# Editing a minibinder against a haemophore domain

The target is a haemophore haem-binding domain-containing protein from Mycolicibacterium pulveris: MSTALGSVSTATGDYLSTHSEANDVITNAGAMPTGEGENAIRAYFVAHPQEWADLQAIAQPLRTLREQCDVDVAPAQIARLFDAMAS

The starting design is a 92-residue minibinder: SSKEKKKRFIRFAKEQLASLKEIFKRIAKGVPSEIAEELFNEQKEEFEEFVIKLLKSDLSEDEKKRKLRGMFGALILELIMKLSEIEDELNS

The site is mostly helical. Binder helix 3 initially lies along target S9, T12, D14, S17, N23, I26, A29 and E38, while helices 1 and 2 reach the target's C-terminal stretch around F82 and M85. All structures and binding outcomes here are computational estimates, and none has been measured. Edits always refer to the binder.

## 1. Positions 80 and 87

Q: How does the starting design respond to I80->L in helix 3 and E87->D in helix 4?

A: Computed binding stays about level. I80 rests against target A29 and E38, whereas leucine only grazes A29 and I41 as the binder repositions. The shorter D87 loses a faint touch on target T34. Neither edit is kept.

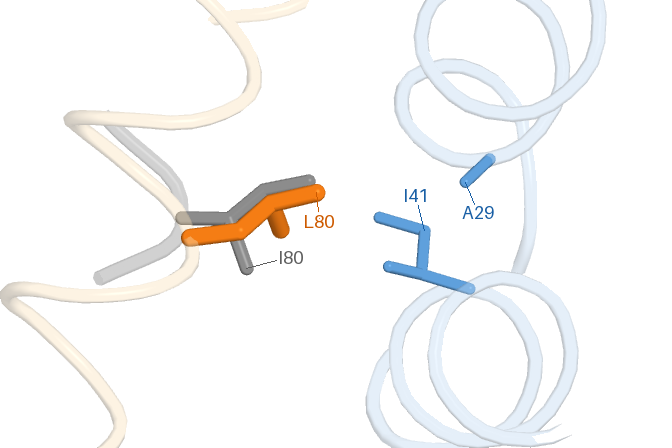
I80->L near target A29 and I41, with the old binder overlaid on the new pose; close-ups show old side chains gray, new ones orange and target residues blue. Here and below, any dashes link polar atoms that lie close in one sampled model; a bond that most other predictions lack is treated as absent in the text.

## 2. Positions 48 and 72

Q: What follows from E48->L in helix 2 and F72->K in helix 3?

A: Little change in binding is predicted. E48 gives up target A79 and F82, F72 gives up target T27, and neither replacement finds a lasting partner. The binder moves, and its L77 leaves target I41. These contacts appear dispensable, and the starting design remains the running best.

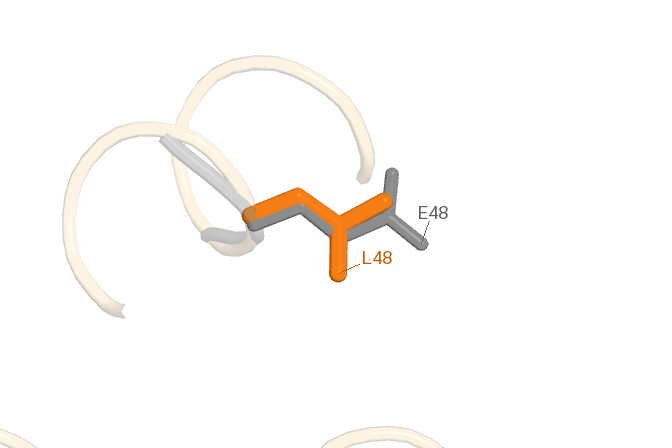
E48->L, with the old binder overlaid on the new pose and no target residue near enough to draw.

## 3. Positions 80 and 82

Q: What do I80->F and K82->R, both in helix 3, do?

A: The pair is predicted to boost binding. F80 retains target A29 and E38 and adds G30, G37 and I41. Glycines leave room for a flat ring to approach the backbone, which plausibly explains the gain, though the edits are not separated. R82 comes near the like charge of target R66, and binder S84 loses its hydrogen bond to E38. Both edits enter the running best.

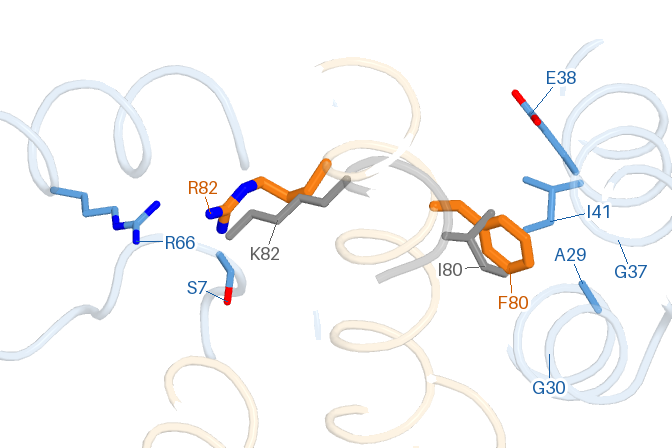
I80->F and K82->R with target S7, A29, G30, G37, E38, I41 and R66.

## 4. Positions 50 and 84

Q: How does the running best fare with F50->Q in helix 2 and S84->D in the loop after helix 3?

A: Computed binding goes down sharply, and the variant cannot be placed reliably. F50 lies against target T10 beforehand, while S84 has no regular partner. Glutamine may remove useful hydrophobic support, or aspartate may repel nearby target E38. Both are discarded.

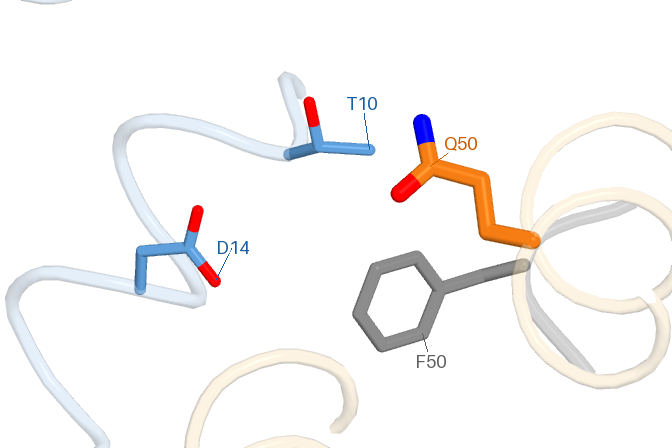
F50->Q, overlaid on the earlier pose, with target T10 and D14.

## 5. Positions 17 and 66

Q: What is the effect of L17->E in helix 1 with R66->K in helix 3?

A: The modelled interface holds roughly steady despite some movement. Position 17 has no persistent target contact either way. Binder K66 leans on target S17 as arginine does, suggesting that either long, basic side chain serves. The running best is unchanged.

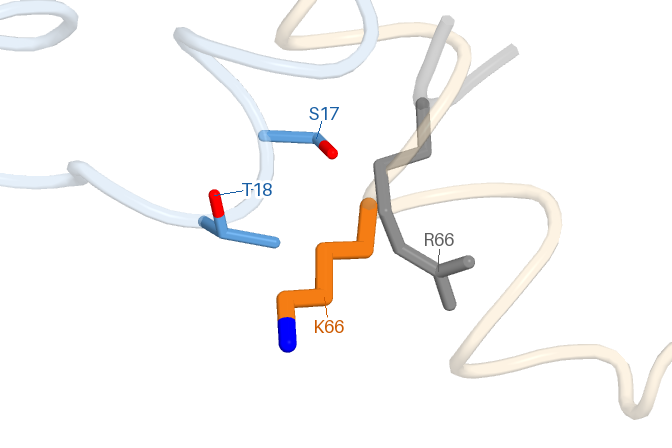
R66->K beside target S17 and T18.

## 6. Positions 55 and 78

Q: What happens with L55->I in helix 2 and E78->P in helix 3?

A: This variant is expected to be a weaker binder. I55 loses leucine's contact with target M85. P78 meets target L81, where glutamate has no stable partner in this running best, but the binder moves and its I76 leaves target T27. Proline lacks a backbone NH and may distort the helix. Neither edit stays.

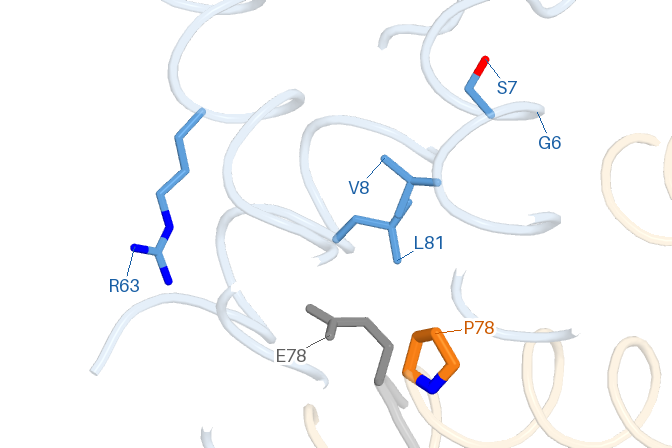
E78->P with target G6, S7, V8, R63 and L81.

## 7. Positions 10 and 67

Q: How do I10->V in helix 1 and K67->H in helix 3 turn out?

A: They are predicted to impair binding severely, leaving no trustworthy model of the complex. In the running best, I10 contacts target M85 and A86, and K67 forms a salt bridge with target D14. Valine has less reach, and histidine is shorter than lysine and mostly uncharged, so either could contribute. Both are dropped.

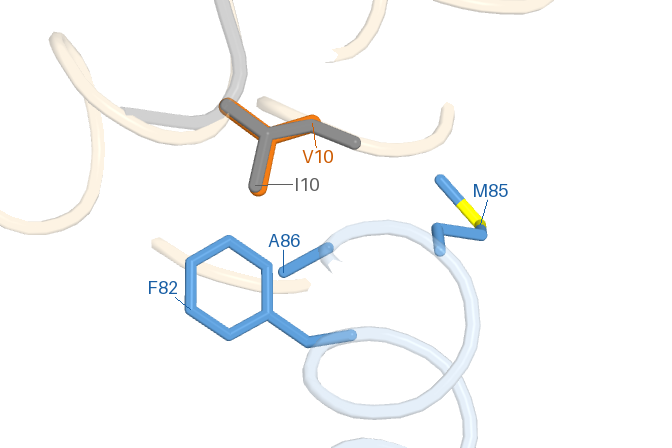
I10->V, overlaid on the earlier pose, with target F82, M85 and A86.

## 8. Positions 72 and 85

Q: What comes of F72->K in helix 3 with E85->A in helix 4?

A: The modelled interface improves. K72 only brushes target T27, which F72 sits against, and position 85 has no consistent contact before or after. The binder settles differently, but these contacts do not explain the gain. F72->K also appears in the neutral variant 2, so its effect may depend on context. Both edits are carried forward.

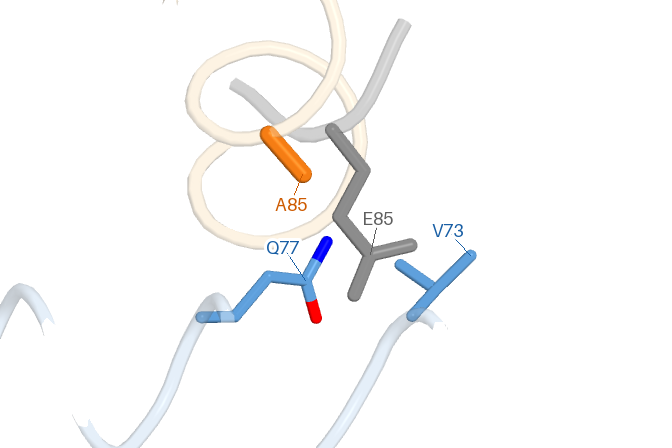
E85->A near target V73 and Q77, with the old binder overlaid on the new pose.

## 9. Positions 67 and 85

Q: What do K67->I in helix 3 and A85->S in helix 4 bring?

A: A much weaker binder is expected, and its placement is uncertain. Isoleucine cannot replace K67's salt bridge to target D14. Since A85 holds no target residue, the lost charge is the likelier cause, although serine also favors helices less than alanine. The running best stands.

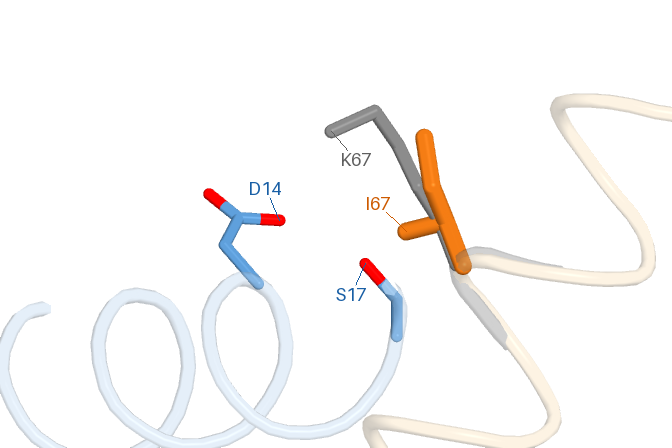
K67->I, overlaid on the earlier pose, with target D14 and S17.

## 10. Positions 67 and 80

Q: How does helix 3 take K67->F and F80->H?

A: Computed binding falls steeply, and no dependable binding arrangement emerges. F67 has no charge to offer target D14, while H80 puts a smaller, polar ring where phenylalanine covers target A29, G30, G37, E38 and I41. Their shares of the loss cannot be separated, and neither is retained.

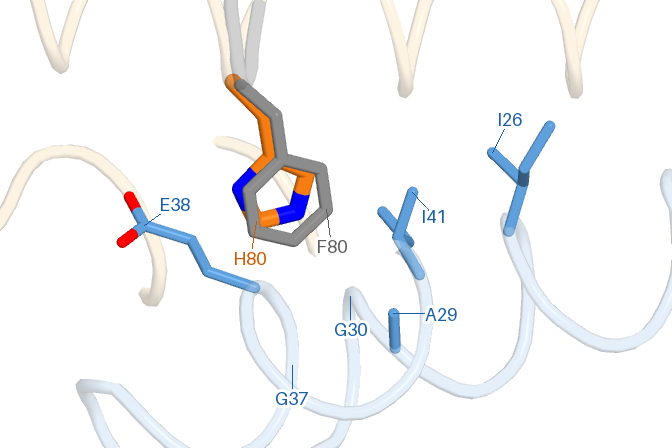
F80->H, overlaid on the earlier pose, with target I26, A29, G30, G37, E38 and I41.

## 11. Positions 78 and 80

Q: What results from E78->M and F80->W in helix 3?

A: The edits are predicted to diminish binding. M78 presses against target S9, where glutamate lightly touches S9 and Q77, and binder M71 gains target T10. W80 keeps target G37, E38 and I41 but loses A29 and G30, so the larger ring may fit less well. Both edits are set aside.

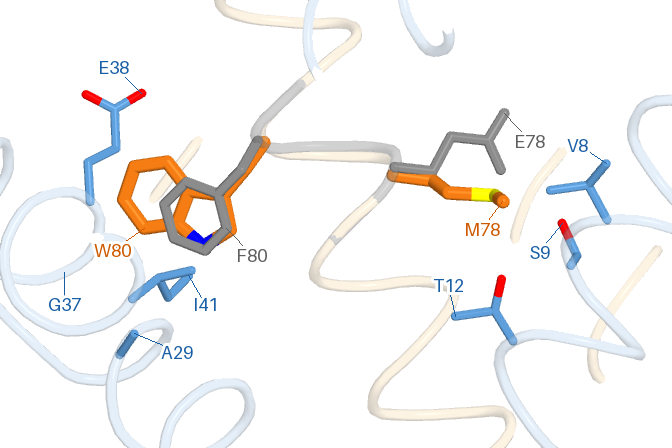
F80->W and E78->M with target V8, S9, T12, A29, G37, E38 and I41.

## 12. Positions 22 and 81

Q: Where do E22->K in helix 1 and M81->I in helix 3 lead?

A: Predicted binding is about the same. Position 22 engages the target with neither charge. The shorter, branched I81 loses methionine's contact with target W52 as the binder readjusts, suggesting that this contact is not essential. The running best keeps E22 and M81.

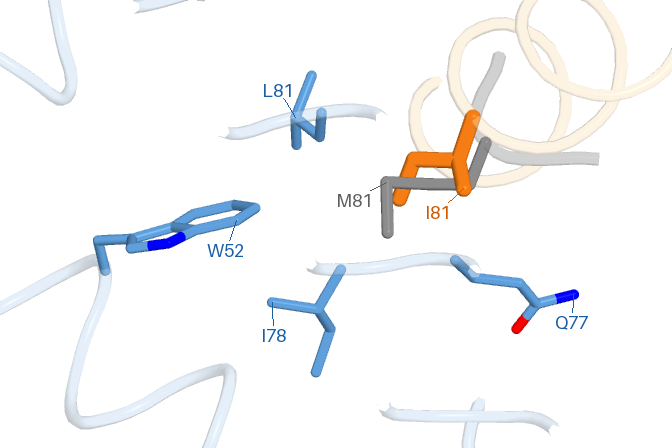
M81->I with target W52, Q77, I78 and L81.

## 13. Positions 26 and 79

Q: How do R26->N in helix 1 and L79->T in helix 3 affect the design?

A: Computed binding goes up. R26 lies against target A31, whereas N26 hydrogen-bonds to the backbone of target G30 and M32. A short amide seems well suited to this junction of helix and loop. Position 79 has no lasting target contact in either form, though an indirect contribution is possible. Both edits join the running best.

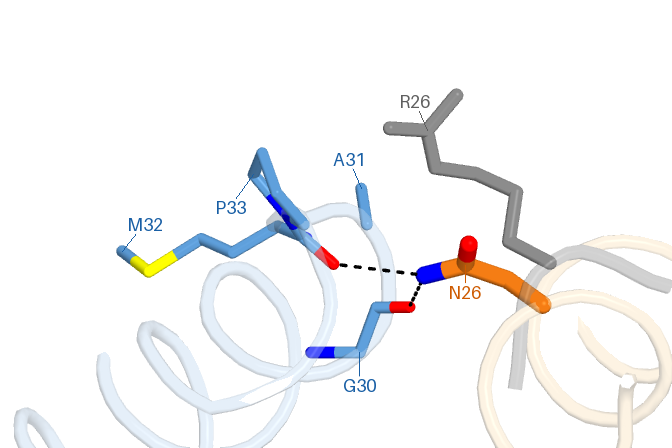
R26->N beside target G30, A31, M32 and P33.

## 14. Positions 71 and 78

Q: What is the outcome of M71->H and E78->L in helix 3?

A: The modelled interface deteriorates. H71 touches target S9 as methionine does. L78 also reaches S9 but cannot make the hydrogen bond that E78 forms in this running best. The binder shifts, and its M81 leaves target W52. The lost polar contact may contribute, and neither edit is adopted.

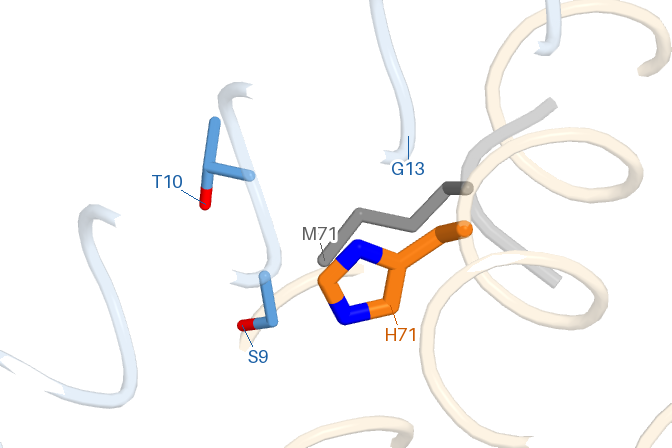
M71->H with target S9, T10 and G13.

## 15. Positions 71 and 80

Q: What changes with M71->Y and F80->T in helix 3?

A: Weaker binding is predicted. Y71 adds target T10 to methionine's contact with S9, but the small T80 loses the whole patch that phenylalanine covers, a likely cost. As the binder moves, its E46 loses a hydrogen bond to target S9 and its M81 parts from target W52. The running best stays.

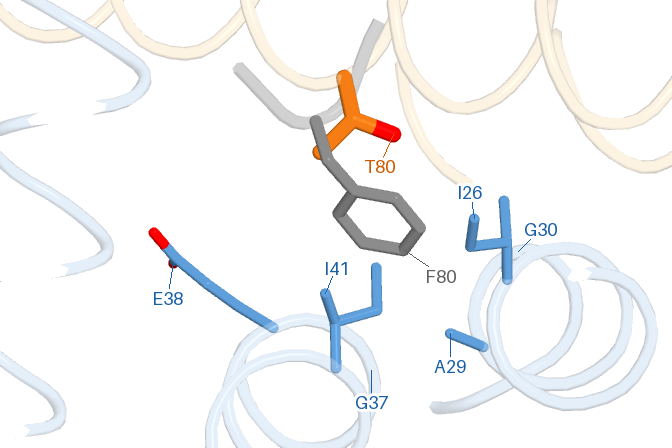
F80->T with target I26, A29, G30, G37, E38 and I41.

## 16. Positions 26 and 66

Q: What do N26->D in helix 1 and R66->Y in helix 3 produce?

A: They are predicted to diminish binding greatly. D26 merely skims target G30, losing the backbone hydrogen bonds to G30 and M32, perhaps because aspartate lacks asparagine's donor group. Y66 has only a slight hold on target S17 compared with arginine, and binder I27 loses G30. Either edit could matter, and neither is kept.

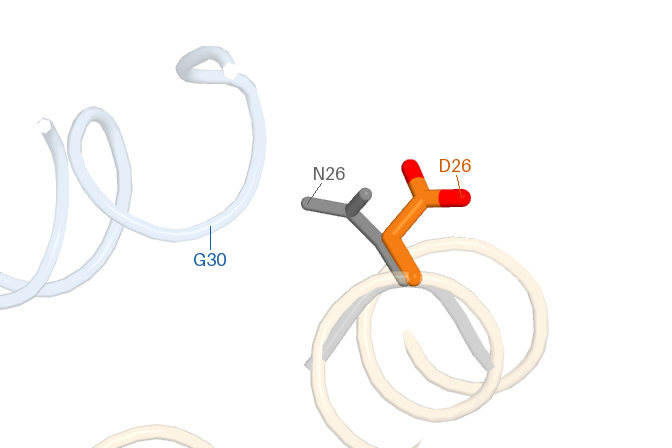
N26->D near target G30, with the old binder overlaid on the new pose.

## The overall best design

Variant 13 is the overall best, carrying R26->N, F72->K, L79->T, I80->F, K82->R and E85->A: SSKEKKKRFIRFAKEQLASLKEIFKNIAKGVPSEIAEELFNEQKEEFEEFVIKLLKSDLSEDEKKRKLRGMKGALILETFMRLSAIEDELNS

It is expected to be a far stronger binder than the starting design, and its interface is modelled with confidence. The initial contacts around target F82 and M85 are gone. Helix 4 now sets I86 against target E38 and I41, and L90 against R42, F45 and W52. Its E89 forms a salt bridge with target R42, and N91 hydrogen-bonds to target W52 and Q56.

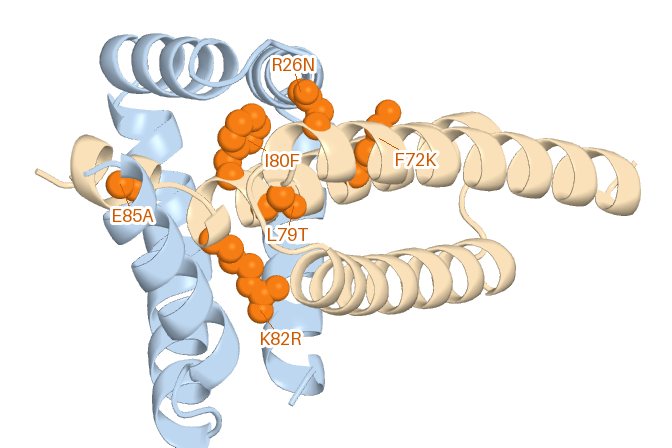
The whole final complex, with the target pale blue, the binder pale orange and side chains that differ from the start as orange spheres.

## What this target wants from a binder

The predictions favor an interface built on helix 3 and flanked by helices 1 and 4, with the caveat that every edit is tested in a pair. At binder position 80 they favor phenylalanine, spanning the patch from target A29 to I41, over smaller, bulkier or more polar side chains. At 67 they favor lysine opposite target D14, since every variant replacing it suffers a large predicted loss. At 26 they favor asparagine, whose amide can bond to the target backbone at G30 and M32.

Near target S9, the models prefer glutamate at binder 78, although its hydrogen bond comes and goes, and methionine at 71. Arginine or lysine appears to suit binder 66. The predictions argue against proline or hydrophobic replacements at 78, rings at 71, aspartate at 26 combined with tyrosine at 66, and glutamine at 50 combined with aspartate at 84.